Our target is a 2Fe-2S iron-sulfur cluster binding domain-containing protein from Bacillales. The site spans a few short helical stretches, a strand and neighboring loops, one rich in cysteine and glycine.

The target sequence: MAKIQFQTSGKVVEFEAGVETNLLASAIRNNAELPYKCGGGLCGTCKIHVEEGAENLTKIRKHETHRLTEEQLANGYRLACMSFATGDVKVTWDGNVKVKENAKLKAHWESK

Our starting binder, a nanobody: EVQLVESGGGLVQAGGSLRLSCVASGIISSLDIMAWYRQPPGNERDWVATILIGLLFYADSVKGRFTVSRDNAKNTLYLQMNSLEPEDTATYYCWDLFNNIWGQGTLVTVSS

Modelled complex:
């Protein structure tokens, strides 16, 4: 068995080692609280940082560079929706809740 | 070398329905990681829907009106579009997110 450790929420998901397992799909199915929007790598909302086990993730896809710079990728950032684990991995993300829009803008729309 | 061919576009009156098809050919891993996008005339490409390993994601503007499905035996991804509005007028593209392959698009025109 291998583990995906979603460290920001504390959720741990076990899966069969060697079976490619999508990080976002696993997070959603196991309520790991990973943020997402489009599910397809274009919005950047599912950005994670790989703390351990980067060698166990599928290689970086070219279209990840539309949302992540080469520097971000080199520093361990990936998009969870485009990342598949085959072994143990530990990931984090910005765990503070960022309302999907600026709070001042939300209040503005609500006052109309 | 995956090729994607969209079809099913055309002219339809507001309130009508269309079903778009995206036929995949060549060597592909699966239709599990696909998206629909659209480009309205004179505008940027907009995300419509994503299928990610059994999970379905929809843009807010199409939720409840559009449905993604697939037929693996025919290597075909579908977009069922109901309750069409003039704002849905666009060239619709399917996208293989894993291989970063786009189709050539099919034009949908919704008249009022």
């Amino acid at each position: 068995m291998a583990k995906i450790q979603f460290q920001t929420s504390g959720k741990v998901v076990e899966f069969e080692a060697g079976v490619e397992t999508n990080l976002l799909a696993s997070a959603i199915r196991n309520n790991a609280e990973l943020p997402y929007k489009c599910g397809g790598g274009l919005c950047g909302t599912c950005k994670i940082h790989v703390e351990e086990g980067a060698e166990n993730l599928t290689k970086i896809r070219k279209h990840e560079t539309h949302r992540l710079t080469e520097e971000q990728l080199a520093n361990g950032y990936r998009l969870a929706c485009m990342s598949f684990a085959t072994g143990d991995v530990k990931v984090t993300w910005d765990g503070n809740v960022k309302v999907k829009e600026n709070a001042k803008l939300k209040a503005h729309w609500e006052s109309k | 070398e995956v090729q994607l061919v969209e079809s099913g576009g055309g002219l339809v009156q507001a309130g009508g329905s269309l079903r778009l098809s995206c036929v995949a050919s060549g060597i592909i891993s699966s239709l599990d990681i696909m998206a629909w996008y659209r480009q309205p005339p004179g505008n940027e490409r907009d995300w419509v829907a994503t299928i990610l390993i059994g999970l379905l994601f929809y843009a807010d503007s199409v939720k409840g009106r559009f449905t993604v499905s697939r037929d693996n035996a025919k290597n075909t991804l579908y977009l069922q579009m109901n309750s069409l509005e003039p704002e849905d007028t666009a060239t619709y593209y399917c996208w293989d997110l894993f291989n970063n392959i786009w189709g050539q698009g099919t034009l949908v025109t919704v008249s009022s």

Numbering is sequential along each chain, without any antibody scheme. Every structure is modeled, and every verdict on binding is a prediction from those models, never a measurement. Substitutions are always in the binder, and each design builds on the best so far, which we call the parent.

We begin with L52W and F57G in CDR2 and L97I in CDR3. Predicted engagement of the target wanes sharply. In the parent, binder Leu52 rests against target Asn22 and Leu24, binder Phe57 covers target Ile28, Tyr36, Cys38 and Gly39, and binder Leu97 meets target Gly40, Met82 and His63. The variant has no reliable pose, so we can only suspect crowding by tryptophan or a hollow left by glycine.

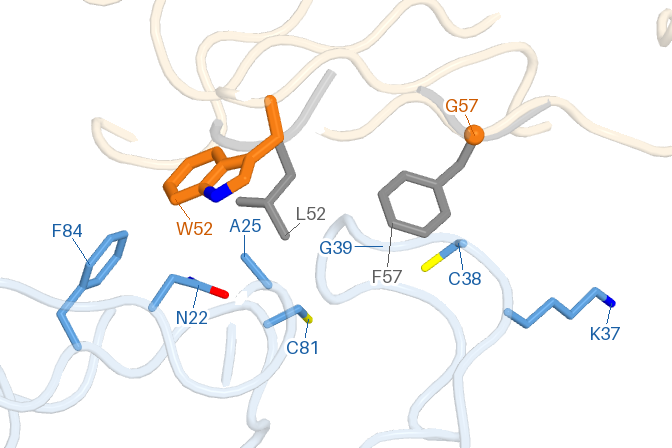
L52W and F57G are overlaid on the parent's pose near target Asn22, Ala25 and Cys38, with old side chains gray, new ones orange and target residues blue. In every panel, a dashed line is a polar contact in that particular model; the text counts only contacts that most of the models share.

The design with I33R in CDR1, L52R and F57Y is predicted to bind much less strongly. Binder Ile33 normally lies against target Phe84. The model cannot place this variant with confidence, but putting long, charged arginines where hydrophobic side chains were packed is plausibly costly.

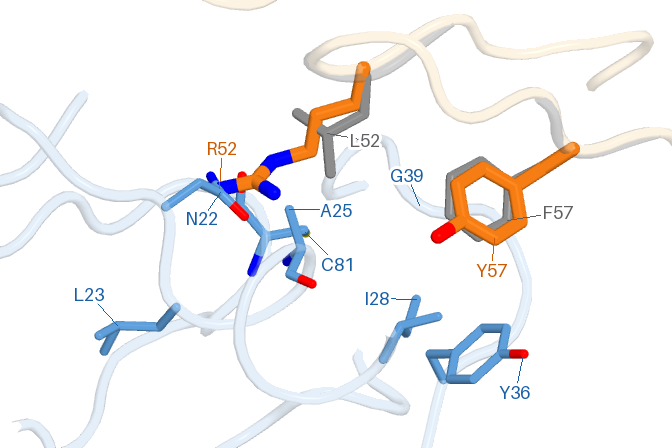
L52R and F57Y are overlaid on the parent's pose near target Asn22, Ile28 and Tyr36.

If we introduce T50I and L55I in CDR2 with F98M in CDR3, the predicted verdict is impairment. The parent's Thr50 hydrogen-bonds to the backbone of target Cys38, its Leu55 touches target Ala25 and Ile28, and its Phe98 lies against target Arg61 and Phe84. No dependable pose emerges. Isoleucine lacks threonine's hydroxyl, which offers one possible explanation.

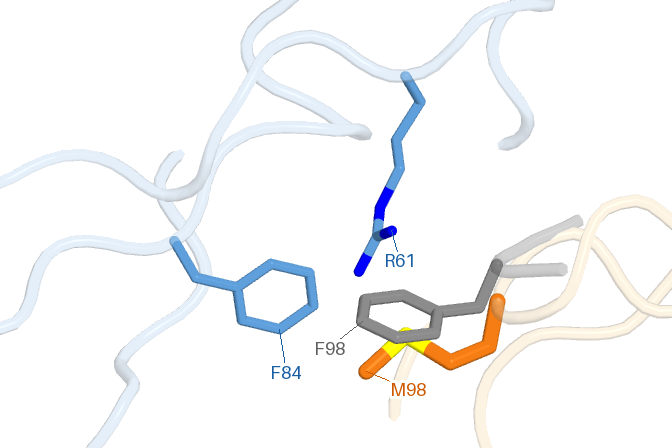
F98M is overlaid on the parent's pose beside target Arg61 and Phe84.

After T50M and F57S, predicted binding is greatly reduced, and the pose is again uncertain. Methionine cannot replace the hydroxyl of binder Thr50, and serine offers little of the surface that binder Phe57 spreads over the target's cysteine loop. Either could be responsible.

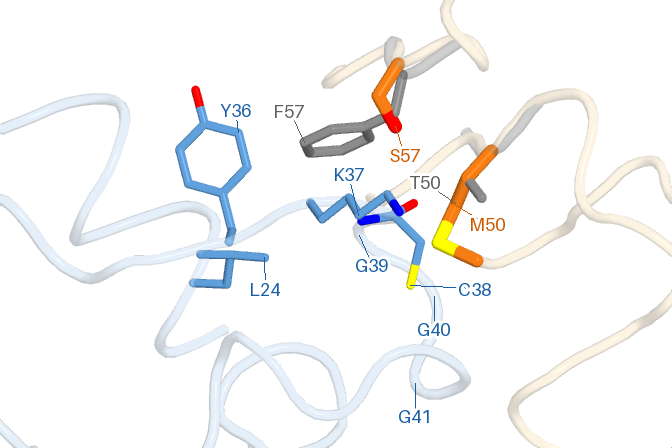
F57S and T50M are overlaid on the parent's pose along target Tyr36 to Gly41.

With I53V in CDR2 and F98L and N100S in CDR3, modeled engagement intensifies. Binder Val53 keeps the backbone hydrogen bond to target Arg29 but gives up isoleucine's packing on target Asn22 and Phe84. Binder Leu98 still packs on target Arg61 and Phe84 and adds a backbone hydrogen bond to that arginine. Binder Ser100 hydrogen-bonds to target His63, which asparagine only grazed, and binder Leu52 now reaches target Cys81. The new polar contacts may explain the gain, and all three substitutions go into the new parent.

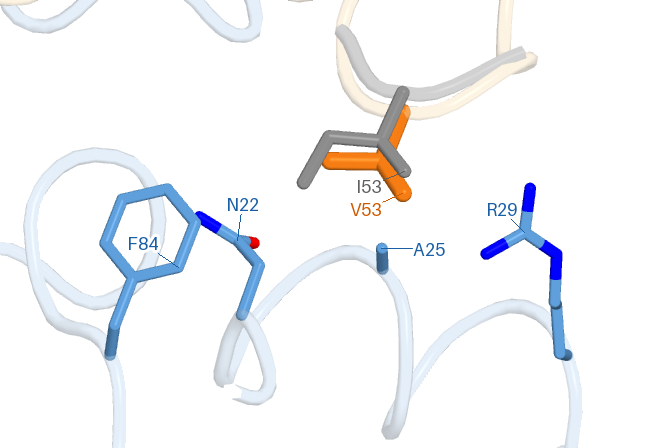
I53V is shown with target Asn22, Ala25, Arg29 and Phe84.

The design carrying W95Y and L98A, both in CDR3, is expected to bind less strongly. Binder Trp95 packs on target His63, whereas tyrosine hardly reaches it. Binder Ala98 only brushes target Arg61, losing leucine's packing and backbone hydrogen bond. The pose also shifts, perhaps because the loop has less to lean on.

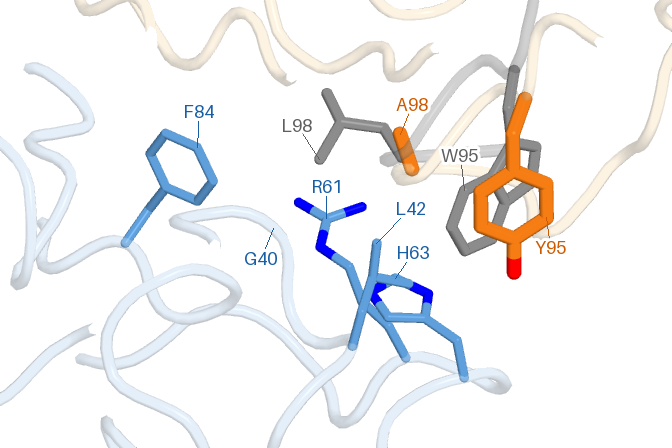
L98A and W95Y are shown with target Arg61, His63 and Phe84.

Introduce I33L and L98K, and the forecast is essentially no change. Binder Leu33 touches target Met82 in place of Phe84. Binder Lys98 forms a salt bridge with target Glu20 and keeps the backbone bond to Arg61 and the contact with Phe84, but no longer packs on Arg61. Binder Leu52 also leaves target Cys81. Gains and losses seem to cancel, and we keep the parent.

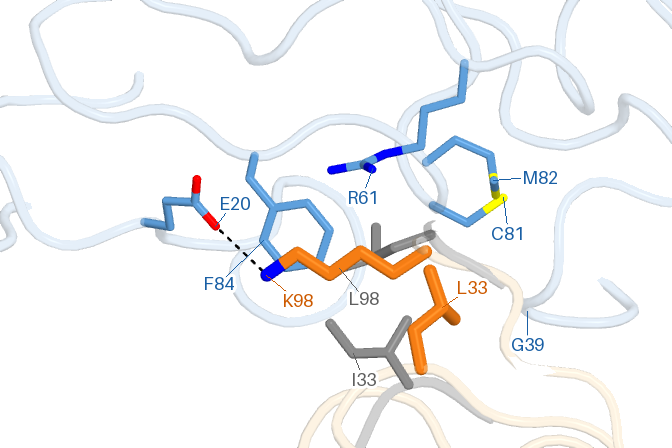
L98K and I33L are shown near target Glu20, Met82 and Phe84, with the parent overlaid on the new pose.

Binding after T50L and S100H is predicted to fall steeply. The parent uses these small hydroxyl side chains to hydrogen-bond with the target's Cys38 backbone and His63. Both replacements are bulkier and may not fit, though without a trustworthy pose we cannot tell.

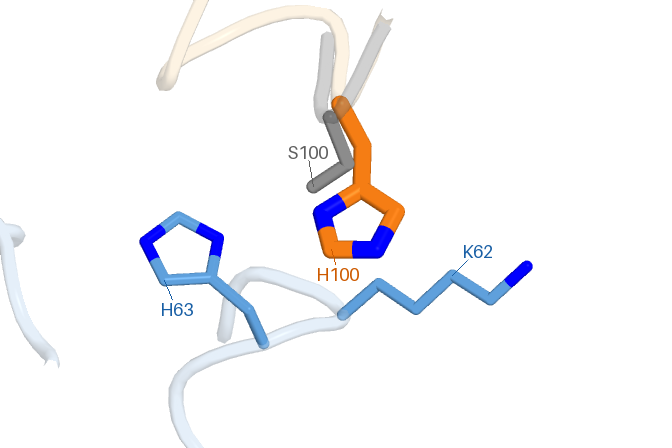
S100H is overlaid on the parent's pose beside target Lys62 and His63.

For V53Y, F57M and S100D, computed engagement wanes markedly. Together they put a large ring near target Arg29, a flexible chain in place of the ring against target Tyr36, and a negative charge by target His63. The model settles on no convincing arrangement, so the cause stays open.

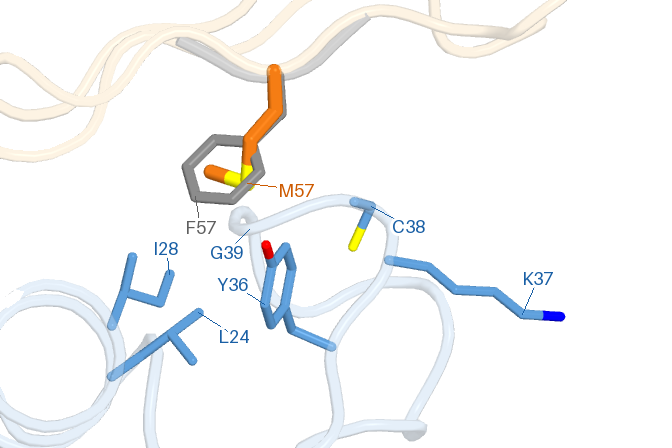
F57M is overlaid on the parent's pose near target Ile28, Tyr36 and Cys38.

The design with L55I, F57I and L97N is predicted to bind more strongly. Binder Ile55 adds target Arg29 to its contacts with Ala25 and Ile28, while binder Ile57 retains only target Tyr36. At binder position 97, leucine simply packed on target Gly40; asparagine hydrogen-bonds to that glycine's backbone and to target His63. An amide suits such exposed backbone, which may outweigh the lost ring.

Elsewhere, the binder's framework residues Trp47 and Trp102 pick up target Lys37 and Leu42, respectively. Binder Leu52 trades target Asn22 and Cys81 for Ala25, and binder Leu98 slips off target Arg61. This becomes the parent, which also suggests that L55I was not the main problem in its earlier appearance.

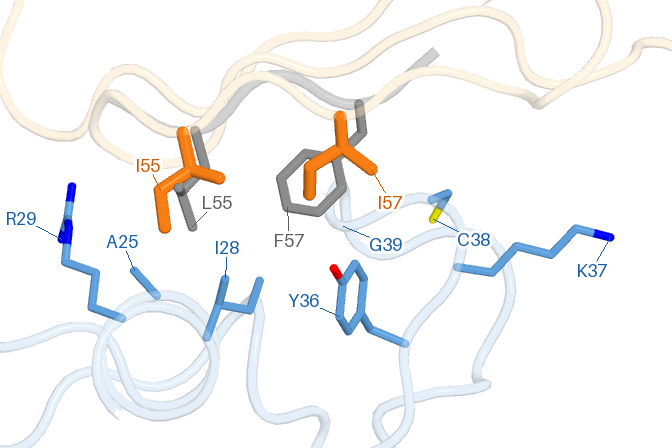
F57I and L55I are shown with target Ala25, Ile28, Arg29 and Tyr36.

If L52V and G54P enter CDR2, we expect severe impairment. In the parent, binder Leu52 sits against target Leu24 and Ala25, and binder Gly54 just skims target Arg29. Valine may fall short of the helix, or proline may distort the loop; no pose is secure enough to decide.

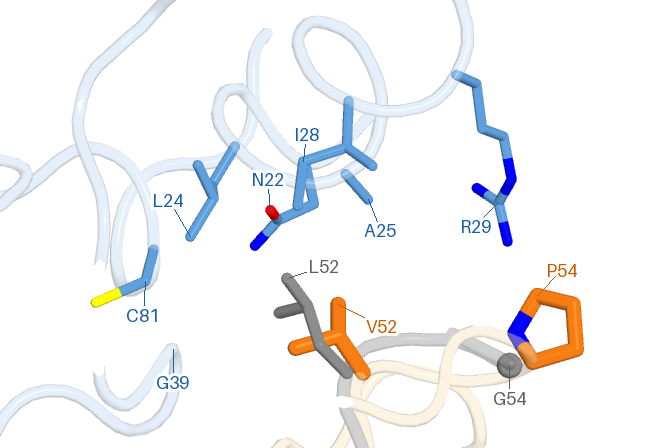
L52V and G54P are overlaid on the parent's pose near target Leu24, Ala25 and Arg29.

Following V53T, L98K and S100L, modeled binding is reduced. Binder Thr53 keeps the backbone bond to target Arg29 but loses the packing that valine makes in this parent on target Asn22 and Ala25. Binder Leu100 touches target His63 without serine's hydrogen bond. Binder Lys98 finds no lasting partner this time, so its salt bridge appears to depend on context. Binder Asn97 gains target Met82, but binder Ile33 leaves target Phe84.

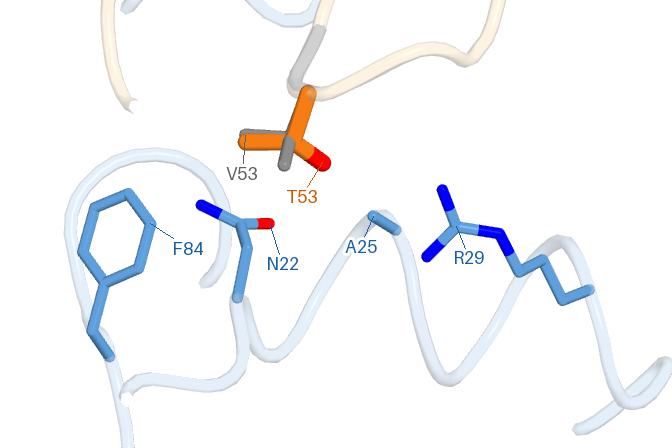
V53T is shown near target Asn22, Ala25 and Arg29, with the parent overlaid on the new pose.

With W95L and L98R, predicted engagement grows stronger. Binder Leu95 stays on target His63, giving up tryptophan's contact with target Leu42 and its hydrogen bond to the Gly40 backbone. Where binder Leu98 scarcely touched target Arg61, arginine packs on target Phe84 and forms a salt bridge with target Glu20. Its reach and charge plausibly suit that pair, despite the like charge of Arg61 nearby. Binder Asp32, Ile33 and Asn97 also gain packing on target Phe84, Met82 and Gly40, respectively. We carry both substitutions forward.

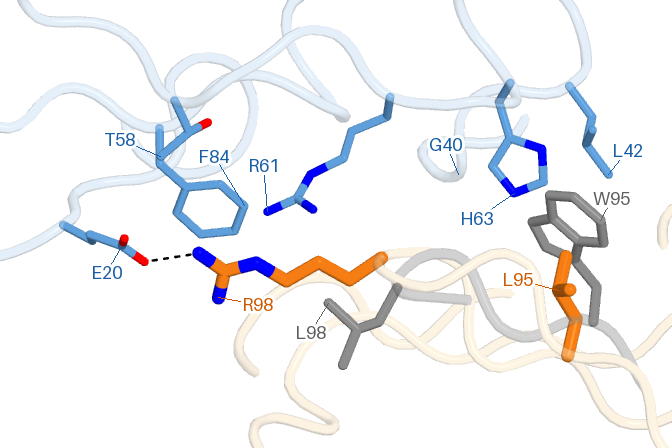
W95L and L98R are shown with target Glu20, Arg61, His63 and Phe84.

The L52G and I57Q design is expected to bind far less strongly. Glycine removes the side chain that meets target Leu24 and Ala25, and glutamine brings a polar group to target Tyr36. Lost hydrophobic packing is a reasonable guess, although the pose is unresolved.

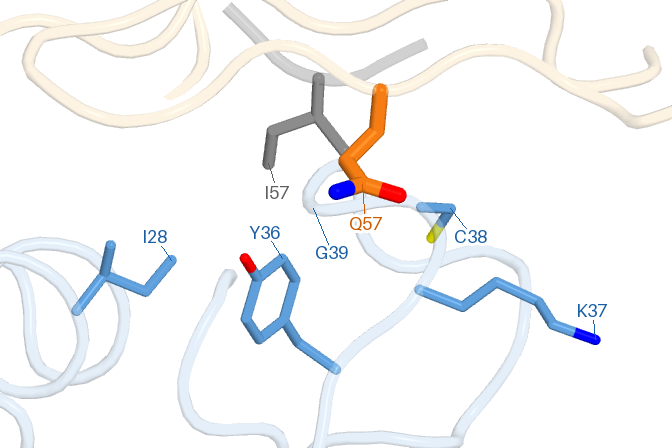
I57Q is shown near target Ile28, Tyr36 and Cys38.

If we make L52S, L95I and N97L, the predicted verdict is heavy impairment, with no credible pose. Serine is small and polar for the patch around target Leu24, isoleucine changes the shape facing target His63, and leucine lacks the amide that binder Asn97 offers the target's Gly40 backbone. We cannot separate their effects.

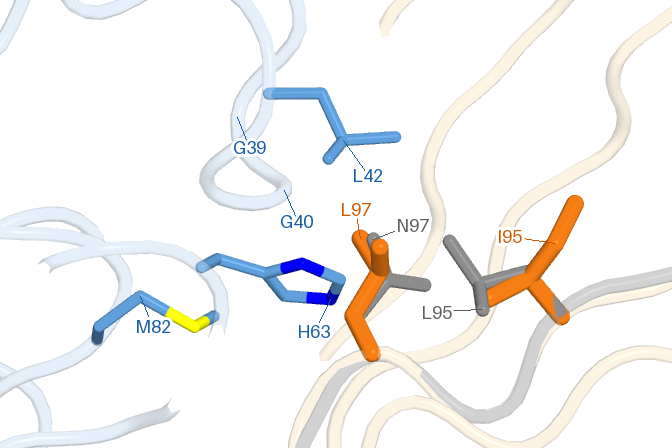
N97L and L95I are overlaid on the parent's pose near target Gly40, Leu42 and His63.

Binding after I33F, T50G and R98G is expected to be weaker. Binder Phe33 keeps isoleucine's contacts with target Met82 and Phe84, but binder Gly50 loses the hydrogen bond to target Cys38. Binder Gly98 makes a backbone bond to target Arg61 while surrendering Glu20 and Phe84. Binder Tyr37 and Trp47 find new contacts around target Gly40, apparently too little compensation, and the binder's Asp32, Trp47 and Val53 lose target Phe84, Lys37 and Ala25, respectively.

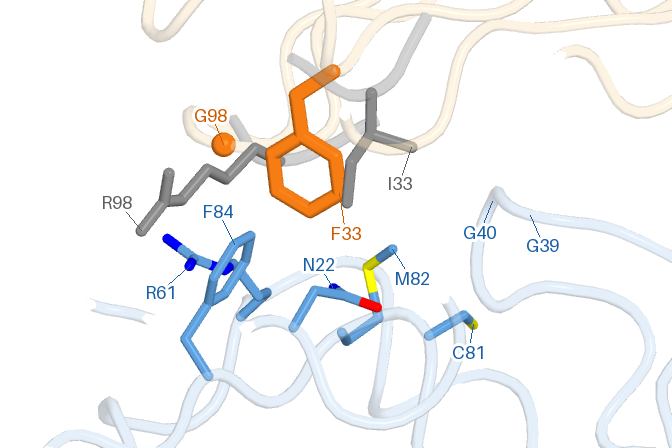
I33F and R98G are shown with target Arg61, Met82 and Phe84.

The best design overall is therefore the one that introduced W95L and L98R. Relative to the start it carries I53V, L55I, F57I, W95L, L97N, F98R and N100S. Its modeled interface is confident, and it is predicted to bind far more strongly.

Its sequence: EVQLVESGGGLVQAGGSLRLSCVASGIISSLDIMAWYRQPPGNERDWVATILVGILIYADSVKGRFTVSRDNAKNTLYLQMNSLEPEDTATYYCLDNRNSIWGQGTLVTVSS

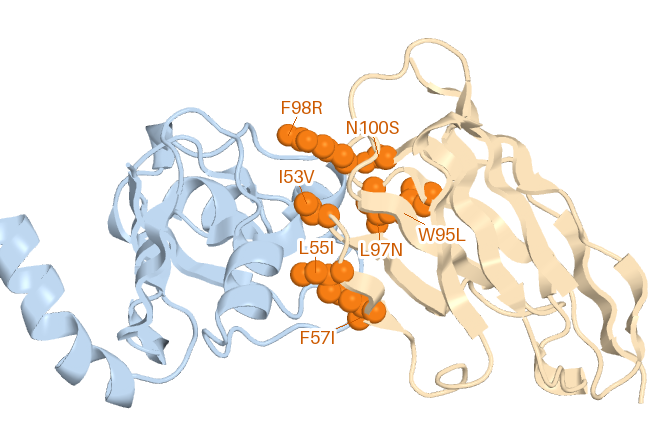
The final complex shows the target in pale blue, the binder in pale orange and the side chains that differ from the start as orange spheres.

So what does this target want? Substitutions always came in groups, so each preference is an inference. In CDR2, the predictions favor aliphatic side chains: binder Leu52, Val53 and Ile55 along the target helix bearing Leu24, Ala25, Ile28 and Arg29, and binder Ile57 against target Tyr36. Binder Ile33 covers target Met82 and Phe84, binder Leu95 meets target His63, and the framework's Tyr37, Trp47 and Trp102 support the target's cysteine loop.

The predictions also favor compact hydrogen-bonding side chains: binder Thr50 for the target's Cys38 backbone, binder Asn97 for its Gly40 backbone, and binder Ser100 for its His63. Binder position 98 does well with an arginine that reaches both target Glu20 and Phe84.

Above all, they advise against replacing binder Leu52 or Thr50, since every design that did so fared worse. They also discourage tiny or polar residues at binder position 57, alanine or glycine at 98, and trading Ser100 for something bulkier or charged.